# A helical minibinder against ribosomal protein L7Ae/L30e/S12e/Gadd45

The surface covered by the binder was a largely helical patch of nonpolar side chains bordered by charged ones. It belonged to ribosomal protein L7Ae/L30e/S12e/Gadd45 from Fusobacteriota, possibly represented here by a single domain. All structures and binding effects were computed, and however reasonable they seem, none was measured.

Target sequence: MKNSDLPERTCAVCRSKKTKDQLFRIVEKNGEFIYDREQKIQSRGSYVCRTHECVKRLLKHRKYKMDISELTKMVDDLKKNSKDYMGILNAMKSSQFLTFGINMVFEDIEKVHFLIIAEDISEKNDKKIISKAKEQGIKYIHYGNKNQLGEVFGKAEINVIGVKNKKVARGLME

Starting binder, 63 residues: MTRFQRELFEIYELYDERGRRKGYSEEEISRHLRRLMWRFQGDRREVEEFIRLAEEELRRKRQ

The two are predicted to dock like this:
Amino acid sequence: MKNSDLPERTCAVCRSKKTKDQLFRIVEKNGEFIYDREQKIQSRGSYVCRTHECVKRLLKHRKYKMDISELTKMVDDLKKNSKDYMGILNAMKSSQFLTFGINMVFEDIEKVHFLIIAEDISEKNDKKIISKAKEQGIKYIHYGNKNQLGEVFGKAEINVIGVKNKKVARGLME
Amino acid sequence: MTRFQRELFEIYELYDERGRRKGYSEEEISRHLRRLMWRFQGDRREVEEFIRLAEEELRRKRQ
Repeated sequence: MKNSDLPERTCAVCRSKKTKDQLFRIVEKNGEFIYDREQKIQSRGSYVCRTHECVKRLLKHRKYKMDISELTKMVDDLKKNSKDYMGILNAMKSSQFLTFGINMVFEDIEKVHFLIIAEDISEKNDKKIISKAKEQGIKYIHYGNKNQLGEVFGKAEINVIGVKNKKVARGLME
Repeated sequence: MTRFQRELFEIYELYDERGRRKGYSEEEISRHLRRLMWRFQGDRREVEEFIRLAEEELRRKRQ
């Protein structure tokens, strides 16, 4: 069913019309714009697509000047809103398409098509896994933290998840 | 300098200037910029190396 009941707004950056759930809301305060994360500020709002492209263009925008901490919040929400990686991972908790931990990923590396790397992985292991991924042509993201990833799969911590199914990996890359 | 590097340097200069006017420390500005650039580029090592070089260049220009 089309969600035509949600109001549409025009993106201030790319001029596309989208429903409000597909847009960030920003509100002017004292000559600068702040991110209205919950869309509750009682003021006239401007809207920006929840896309990396539009947020990246916002960085140098002359009119919509934002504090760097507000931009960081928006970028963090892009990761959460563009793909429901946690929901996808949870749906696969009983599958055999996944390998867990940097050591097992390296052992199965020829079968791995996509990597999910915990954001709090050690710098040493981060360098190792990224180097291997580039060598093998495997795309990757940084997402969540070790405890969050482990919790989904009933483990204490997971630093890296390898996706060993080509179709599943393709869906995660988009 | 590549197009990628030029764009990153321009962004770094812009937010260093804005952040300093608001009283952010150099460390706070760098922390935010690393997070932003890692999210846009995906290559953590290259972003960190470039940020370090950009910080050094800005300090040199300010002497």

The binder's first two helices lay across target L59, I68, L71 and V75, with salt bridges around the rim. Each variant was made from, and compared with, the best design so far, called the template.

## 1. Positions 10 and 36

The first variant changed E to Y at position 10 and L to S at position 36. Binder E10 had formed a salt bridge with target K60, while L36, on helix 2, rested against target I68, L71 and V75. The predicted loss was large, and no reliable pose emerged. Removing a charge pair and putting a hydroxyl against nonpolar surface could both have contributed.

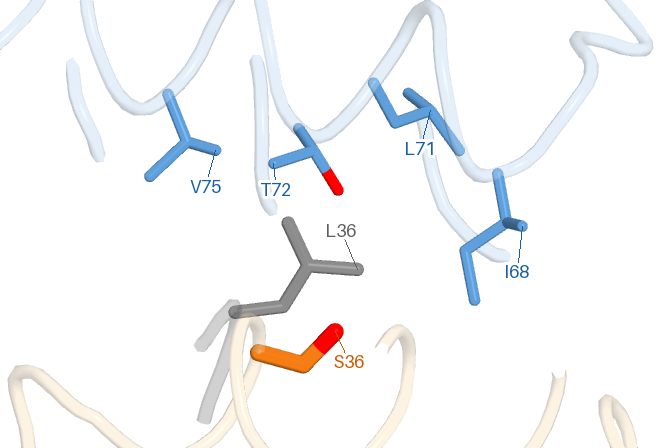
L to S at position 36, overlaid on the template's pose by target I68, L71 and V75, with the old side chain gray, the new orange and target residues blue. In every panel, a dashed line is a polar contact in that particular model; the text follows the consensus of the predictions, so the two can differ.

## 2. Positions 40 and 46

F to Y at position 40 came with E to L at position 46. The phenyl ring had lain against target H52, V55, K56, L59 and V75; the glutamate only grazed target K134. Predicted affinity fell sharply, leaving the binder's placement uncertain. An added hydroxyl may have fitted poorly in that enclosed site, though neither change was tested alone.

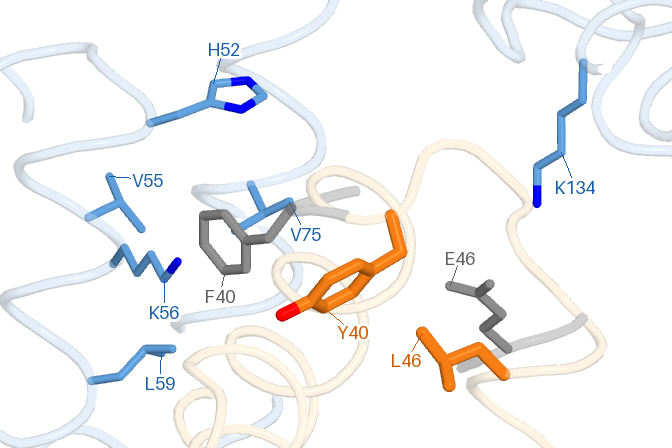
F to Y at position 40 and E to L at position 46, overlaid on the template's pose near target V55, L59 and K134.

## 3. Positions 35 and 40

This variant changed R to K at position 35, where arginine touched target T72 and paired with D76, and F to N at position 40, in the site around target V55 and L59. The pair was predicted to be severely damaging, and no dependable pose was found. Lysine kept the charge, so suspicion fell on the small, polar asparagine, which probably left the nonpolar site unfilled.

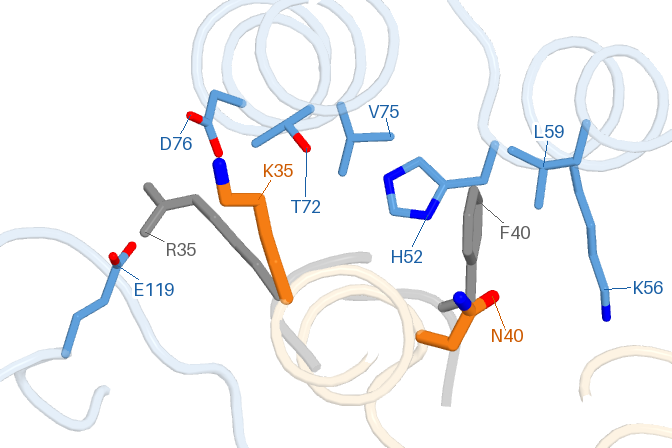
R to K at position 35 and F to N at position 40, overlaid on the template's pose near target L59, T72 and D76.

## 4. Positions 36 and 39

L to G at position 36 was joined by R to K at position 39. The leucine had covered target I68, L71 and V75, and the arginine lay on target V75 and D76, near the like charge of K79. The predicted effect was negative, with no trustworthy pose. Glycine offers no side chain and tends to destabilize helices, while lysine would not have relieved any repulsion.

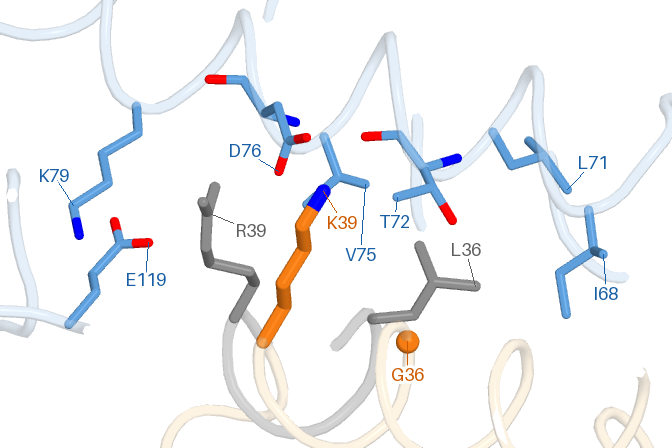
L to G at position 36 and R to K at position 39, overlaid on the template's pose near target L71, V75 and K79.

## 5. Positions 7 and 15

Helix 1 received E to R at position 7 and Y to S at position 15. Binder E7 had paired with target K56. Binder Y15 had hydrogen-bonded to the backbone of target L59 and packed against L59, I68 and L71. These changes were expected to hurt badly, and the pose could not be established. Charge reversal beside a lysine and loss of the ring were both plausible causes.

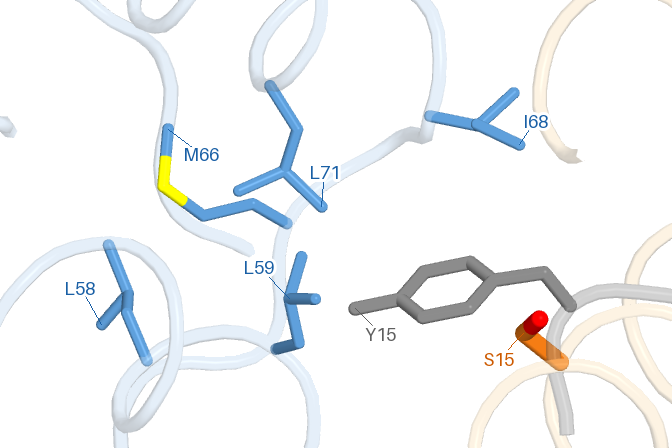
Y to S at position 15, overlaid on the template's pose near target L59, I68 and L71.

## 6. Position 44

The sole change was R to Y at position 44, on helix 3, where arginine formed a salt bridge with target D126. It was predicted to be tolerated, and the template stayed. Tyrosine found no lasting partner, suggesting that the bridge had contributed little.

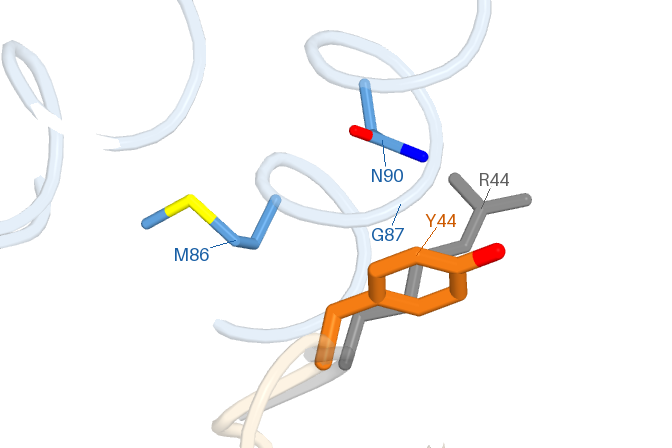
R to Y at position 44, with the old binder overlaid on the new pose near target M86, G87 and N90.

## 7. Position 39

R to L at position 39 replaced the arginine lying on target V75 and D76, close to K79. Predicted affinity rose steeply, and this variant became the template. The pose shifted, seating the leucine against target H52, V55, K56, L59 and V75. Binder F40 gave up target H52 and V55, while binder W38 reached target V75 and L78. Leucine probably both suited this hydrophobic site and removed an unfavorable charge.

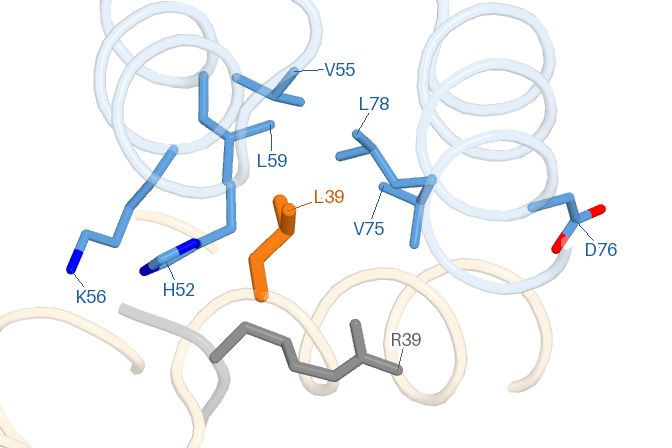
R to L at position 39, with target H52, V55, K56, L59 and V75.

## 8. Position 18

R to F at position 18 removed a positive charge on helix 1 that now sat near target K65. The result was a predicted loss. The ring lay against target E32, M66 and D67, and binder K22 lost its salt bridge to D67. Disturbing this acidic edge apparently outweighed any relief from repulsion.

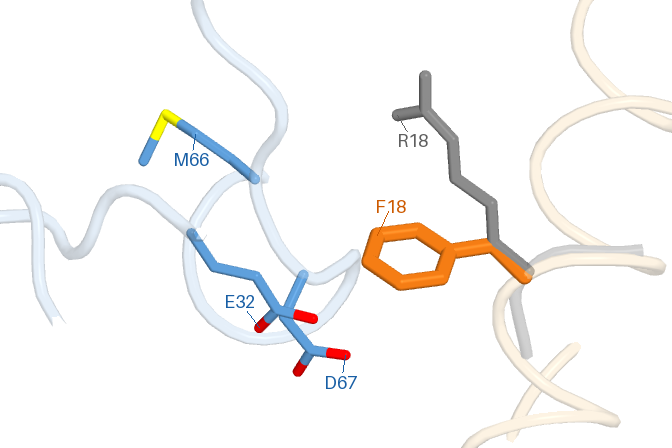
R to F at position 18, with the old binder overlaid on the new pose near target E32, M66 and D67.

## 9. Position 44

R to D at position 44 reversed the charge of a residue with no stable target contact in this template. Predicted affinity was essentially unchanged, and the variant was not kept. Aspartate was equally unengaged, which probably explained the indifference.

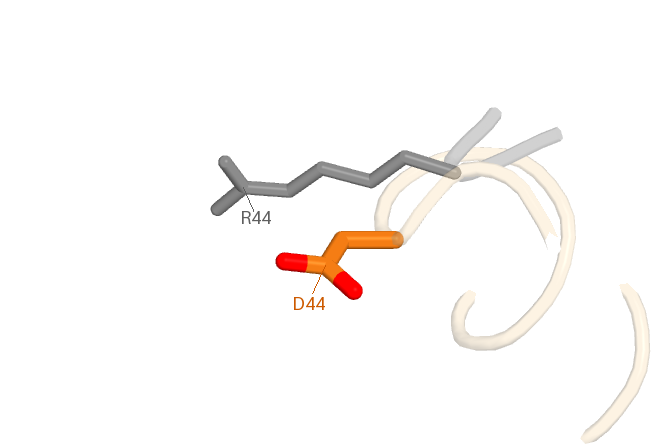
R to D at position 44, with the old binder overlaid on the new pose and no target residue near enough to draw.

## 10. Positions 30 and 44

S to R at position 30, on helix 2, was combined with R to D at position 44. Neither original residue touched the target consistently. The predicted effect was positive, and both changes entered the template. Binder R30 made no lasting contact, D44 merely brushed target K79, and binder L36 traded target V75 for T72. Since D44 alone had been neutral, R30 or the combination seemed responsible, but the contacts did not explain how.

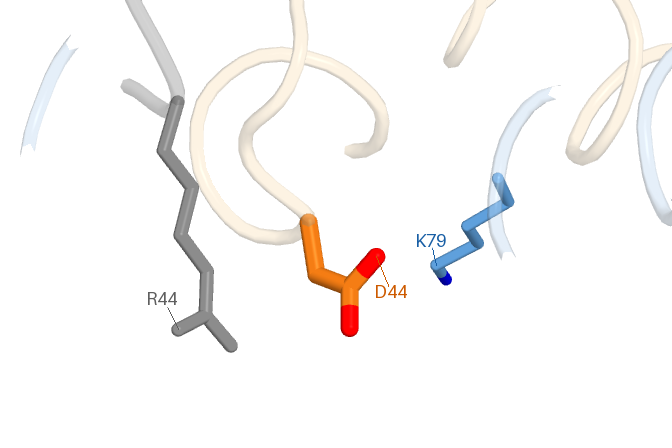
R to D at position 44, with the old binder overlaid on the new pose near target K79.

## 11. Positions 22 and 40

K to R at position 22 accompanied F to T at position 40. The lysine had bridged target E32 and D67, and the phenylalanine still touched target K56 and L59. Predicted affinity fell. Arginine preserved the bridges, whereas threonine retained only K56, and binder L39 picked up target L59. Short, branched threonine, a poor helix former, was the likelier culprit, though it was not isolated.

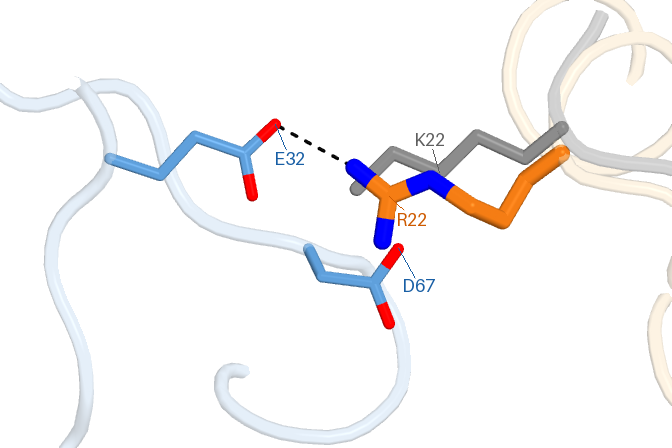
K to R at position 22, with target E32 and D67.

## 12. Positions 32 and 38

Helix 2 received H to S at position 32 and W to E at position 38. Histidine had contacted target I68, S69 and T72, hydrogen-bonding to the last; tryptophan had covered target H52, V75 and K79. The pair was predicted to be tolerated but was not adopted. Serine kept only I68, while glutamate formed a salt bridge with K79 that may have offset the lost packing.

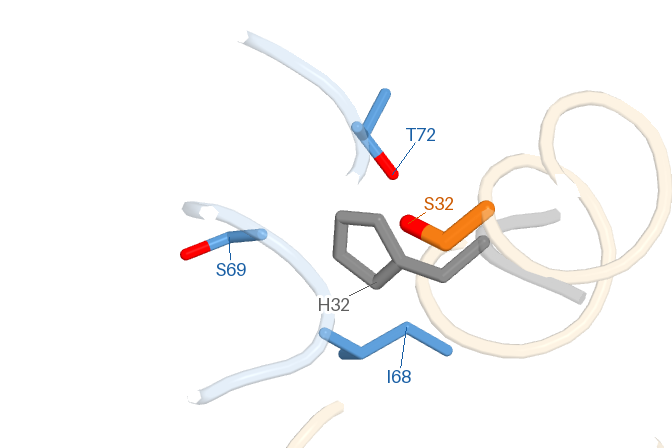
H to S at position 32, with target I68, S69 and T72.

## 13. Positions 11 and 46

Here the changes were I to Q at position 11, which leaned on target K60, and E to H at position 46, which skimmed target N145. The predicted effect was neutral, leaving the template in place. Glutamine still touched K60, and histidine met target Q148, as did the backbone of binder Q41. The bridge from binder E10 to K60 disappeared, so small gains and losses perhaps cancelled.

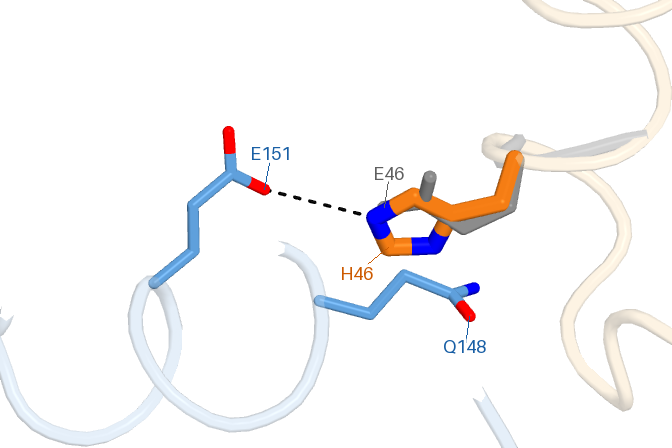
E to H at position 46, with the old binder overlaid on the new pose near target Q148 and E151.

## 14. Positions 15 and 36

Y to S at position 15 was paired with L to A at position 36. Tyrosine had engaged target L59, I68 and L71, and leucine target I68, L71 and T72. A large predicted loss followed. The pose moved: serine scarcely reached I68, alanine touched L59, and binder L33 left I68. Shrinking both side chains probably hollowed out the hydrophobic center, besides removing tyrosine's hydrogen bond.

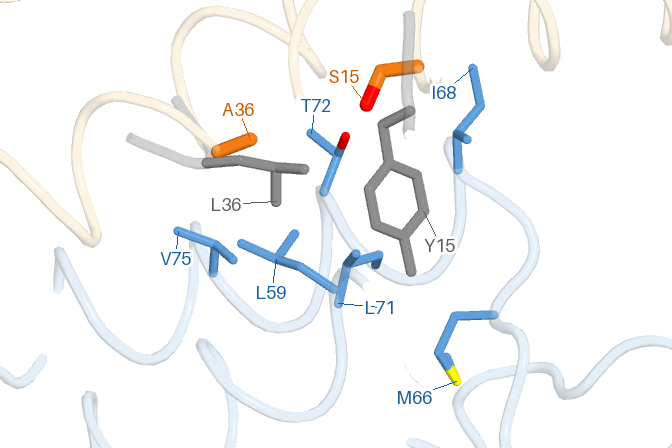
Y to S at position 15 and L to A at position 36, with target L59, I68 and L71.

## 15. Position 36

L to I at position 36 altered the shape of the side chain facing target I68, L71 and T72. Predicted affinity held steady, and leucine was retained. Isoleucine settled against target L59 and I68, suggesting that nonpolar bulk mattered more than exact branching.

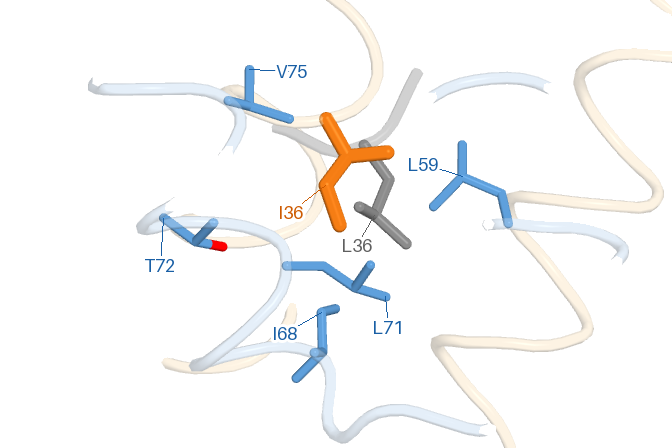
L to I at position 36, with target L59, I68, L71 and T72.

## 16. Positions 6 and 24

This variant made R to H at position 6, which had no regular target partner, and Y to W at position 24, a loop residue resting on and hydrogen-bonded to target D67. The combination was expected to hurt. Histidine stayed unengaged; tryptophan spread over target D67, I68 and S69 without the hydrogen bond. Wider contact probably failed to replace tyrosine's hydroxyl, although position 6 may have contributed.

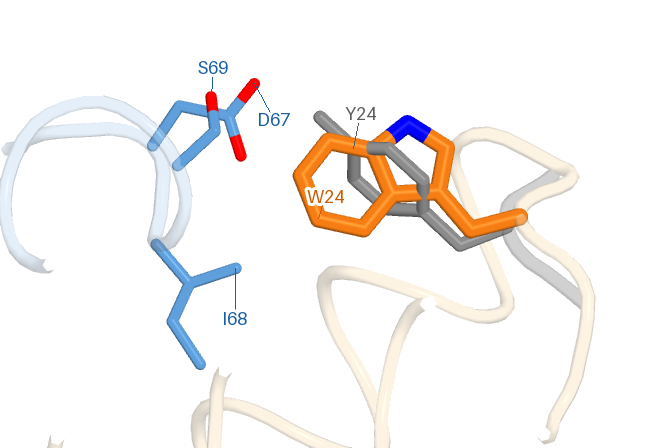
Y to W at position 24, with target D67, I68 and S69.

## 17. Positions 6 and 41

R to K at position 6 came with Q to T at position 41. The arginine lacked a stable contact, and the glutamine only just reached target Q148. No appreciable effect was predicted, so the template stood. Lysine remained free and threonine grazed target G144 and Q148, consistent with both positions being peripheral.

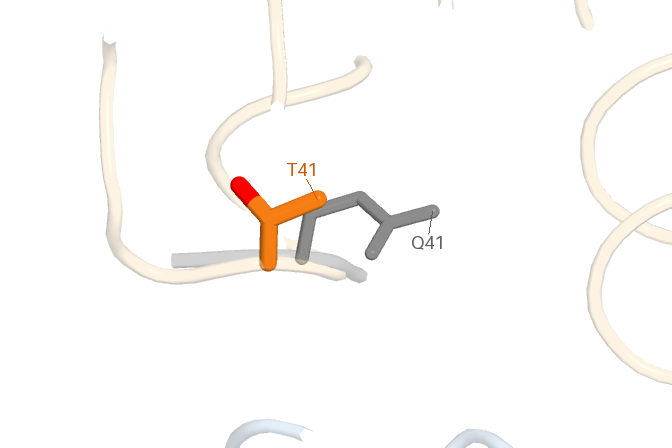
Q to T at position 41, with no target residue near enough to draw.

## 18. Positions 35 and 40

R to F at position 35 was combined with F to Q at position 40. Arginine had touched target T72 and paired with D76; phenylalanine had rested on target K56 and L59. The pair was predicted to be advantageous and was kept. The new ring covered target T72, V75 and D76, while glutamine made only glancing contacts and binder L39 took up target L59. Added packing may have repaid the lost salt bridge, and with L39 in the hydrophobic site, helix-friendly glutamine perhaps sufficed. Neither change could be credited alone.

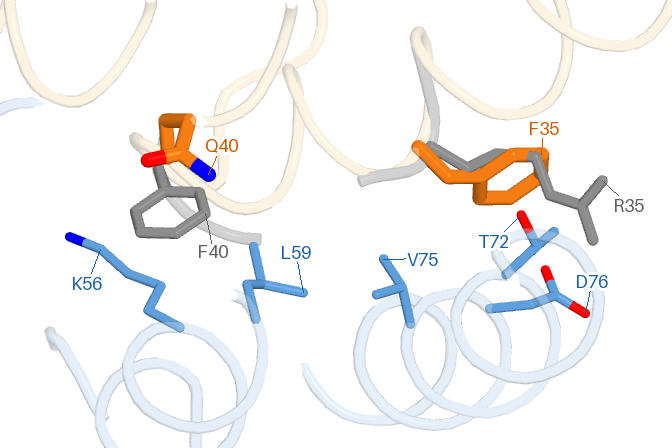
R to F at position 35 and F to Q at position 40, with the old binder overlaid on the new pose near target L59, T72, V75 and D76.

## What the predictions favored

The best design came from variant 18 and carried R30, F35, L39, Q40 and D44. Its modelled interface was confident, and its predicted gain over the start was large.

Final binder: MTRFQRELFEIYELYDERGRRKGYSEEEIRRHLRFLMWLQQGDDREVEEFIRLAEEELRRKRQ

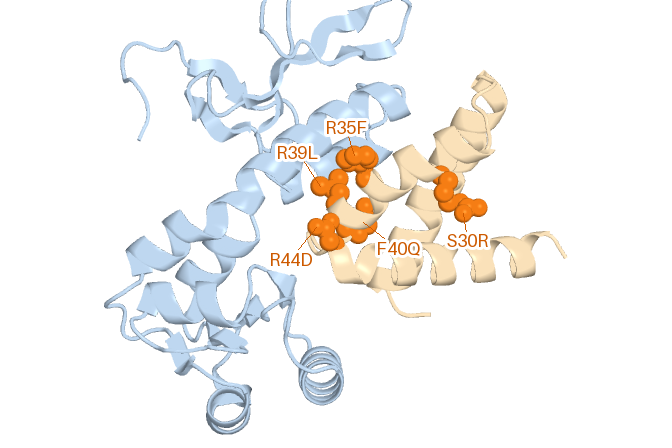
The final complex, with the target pale blue, the binder pale orange and side chains differing from the start as orange spheres.

The predictions favored a well-filled hydrophobic center. The clearest preference was for leucine over arginine at binder position 39, facing target V55, L59 and V75. Around it, the favored binder had a bulky aliphatic residue at 36 against target I68, tyrosine at 15 reaching the backbone of target L59, and phenylalanine at 35 over target T72 and V75. Position 40 accepted glutamine in the company of L39 and F35, but variants with tyrosine, asparagine or threonine there fared worse.

At the rim, the models favored a positive residue at binder position 22 for target E32 and D67, and tyrosine at 24 to hydrogen-bond with D67. Binder positions 11, 32, 38, 41 and 44 appeared more forgiving. The choices to avoid, mostly inferred from paired changes, were small residues at 15 and 36, a positive charge at 39, and large rings that cost polar contacts with target D67.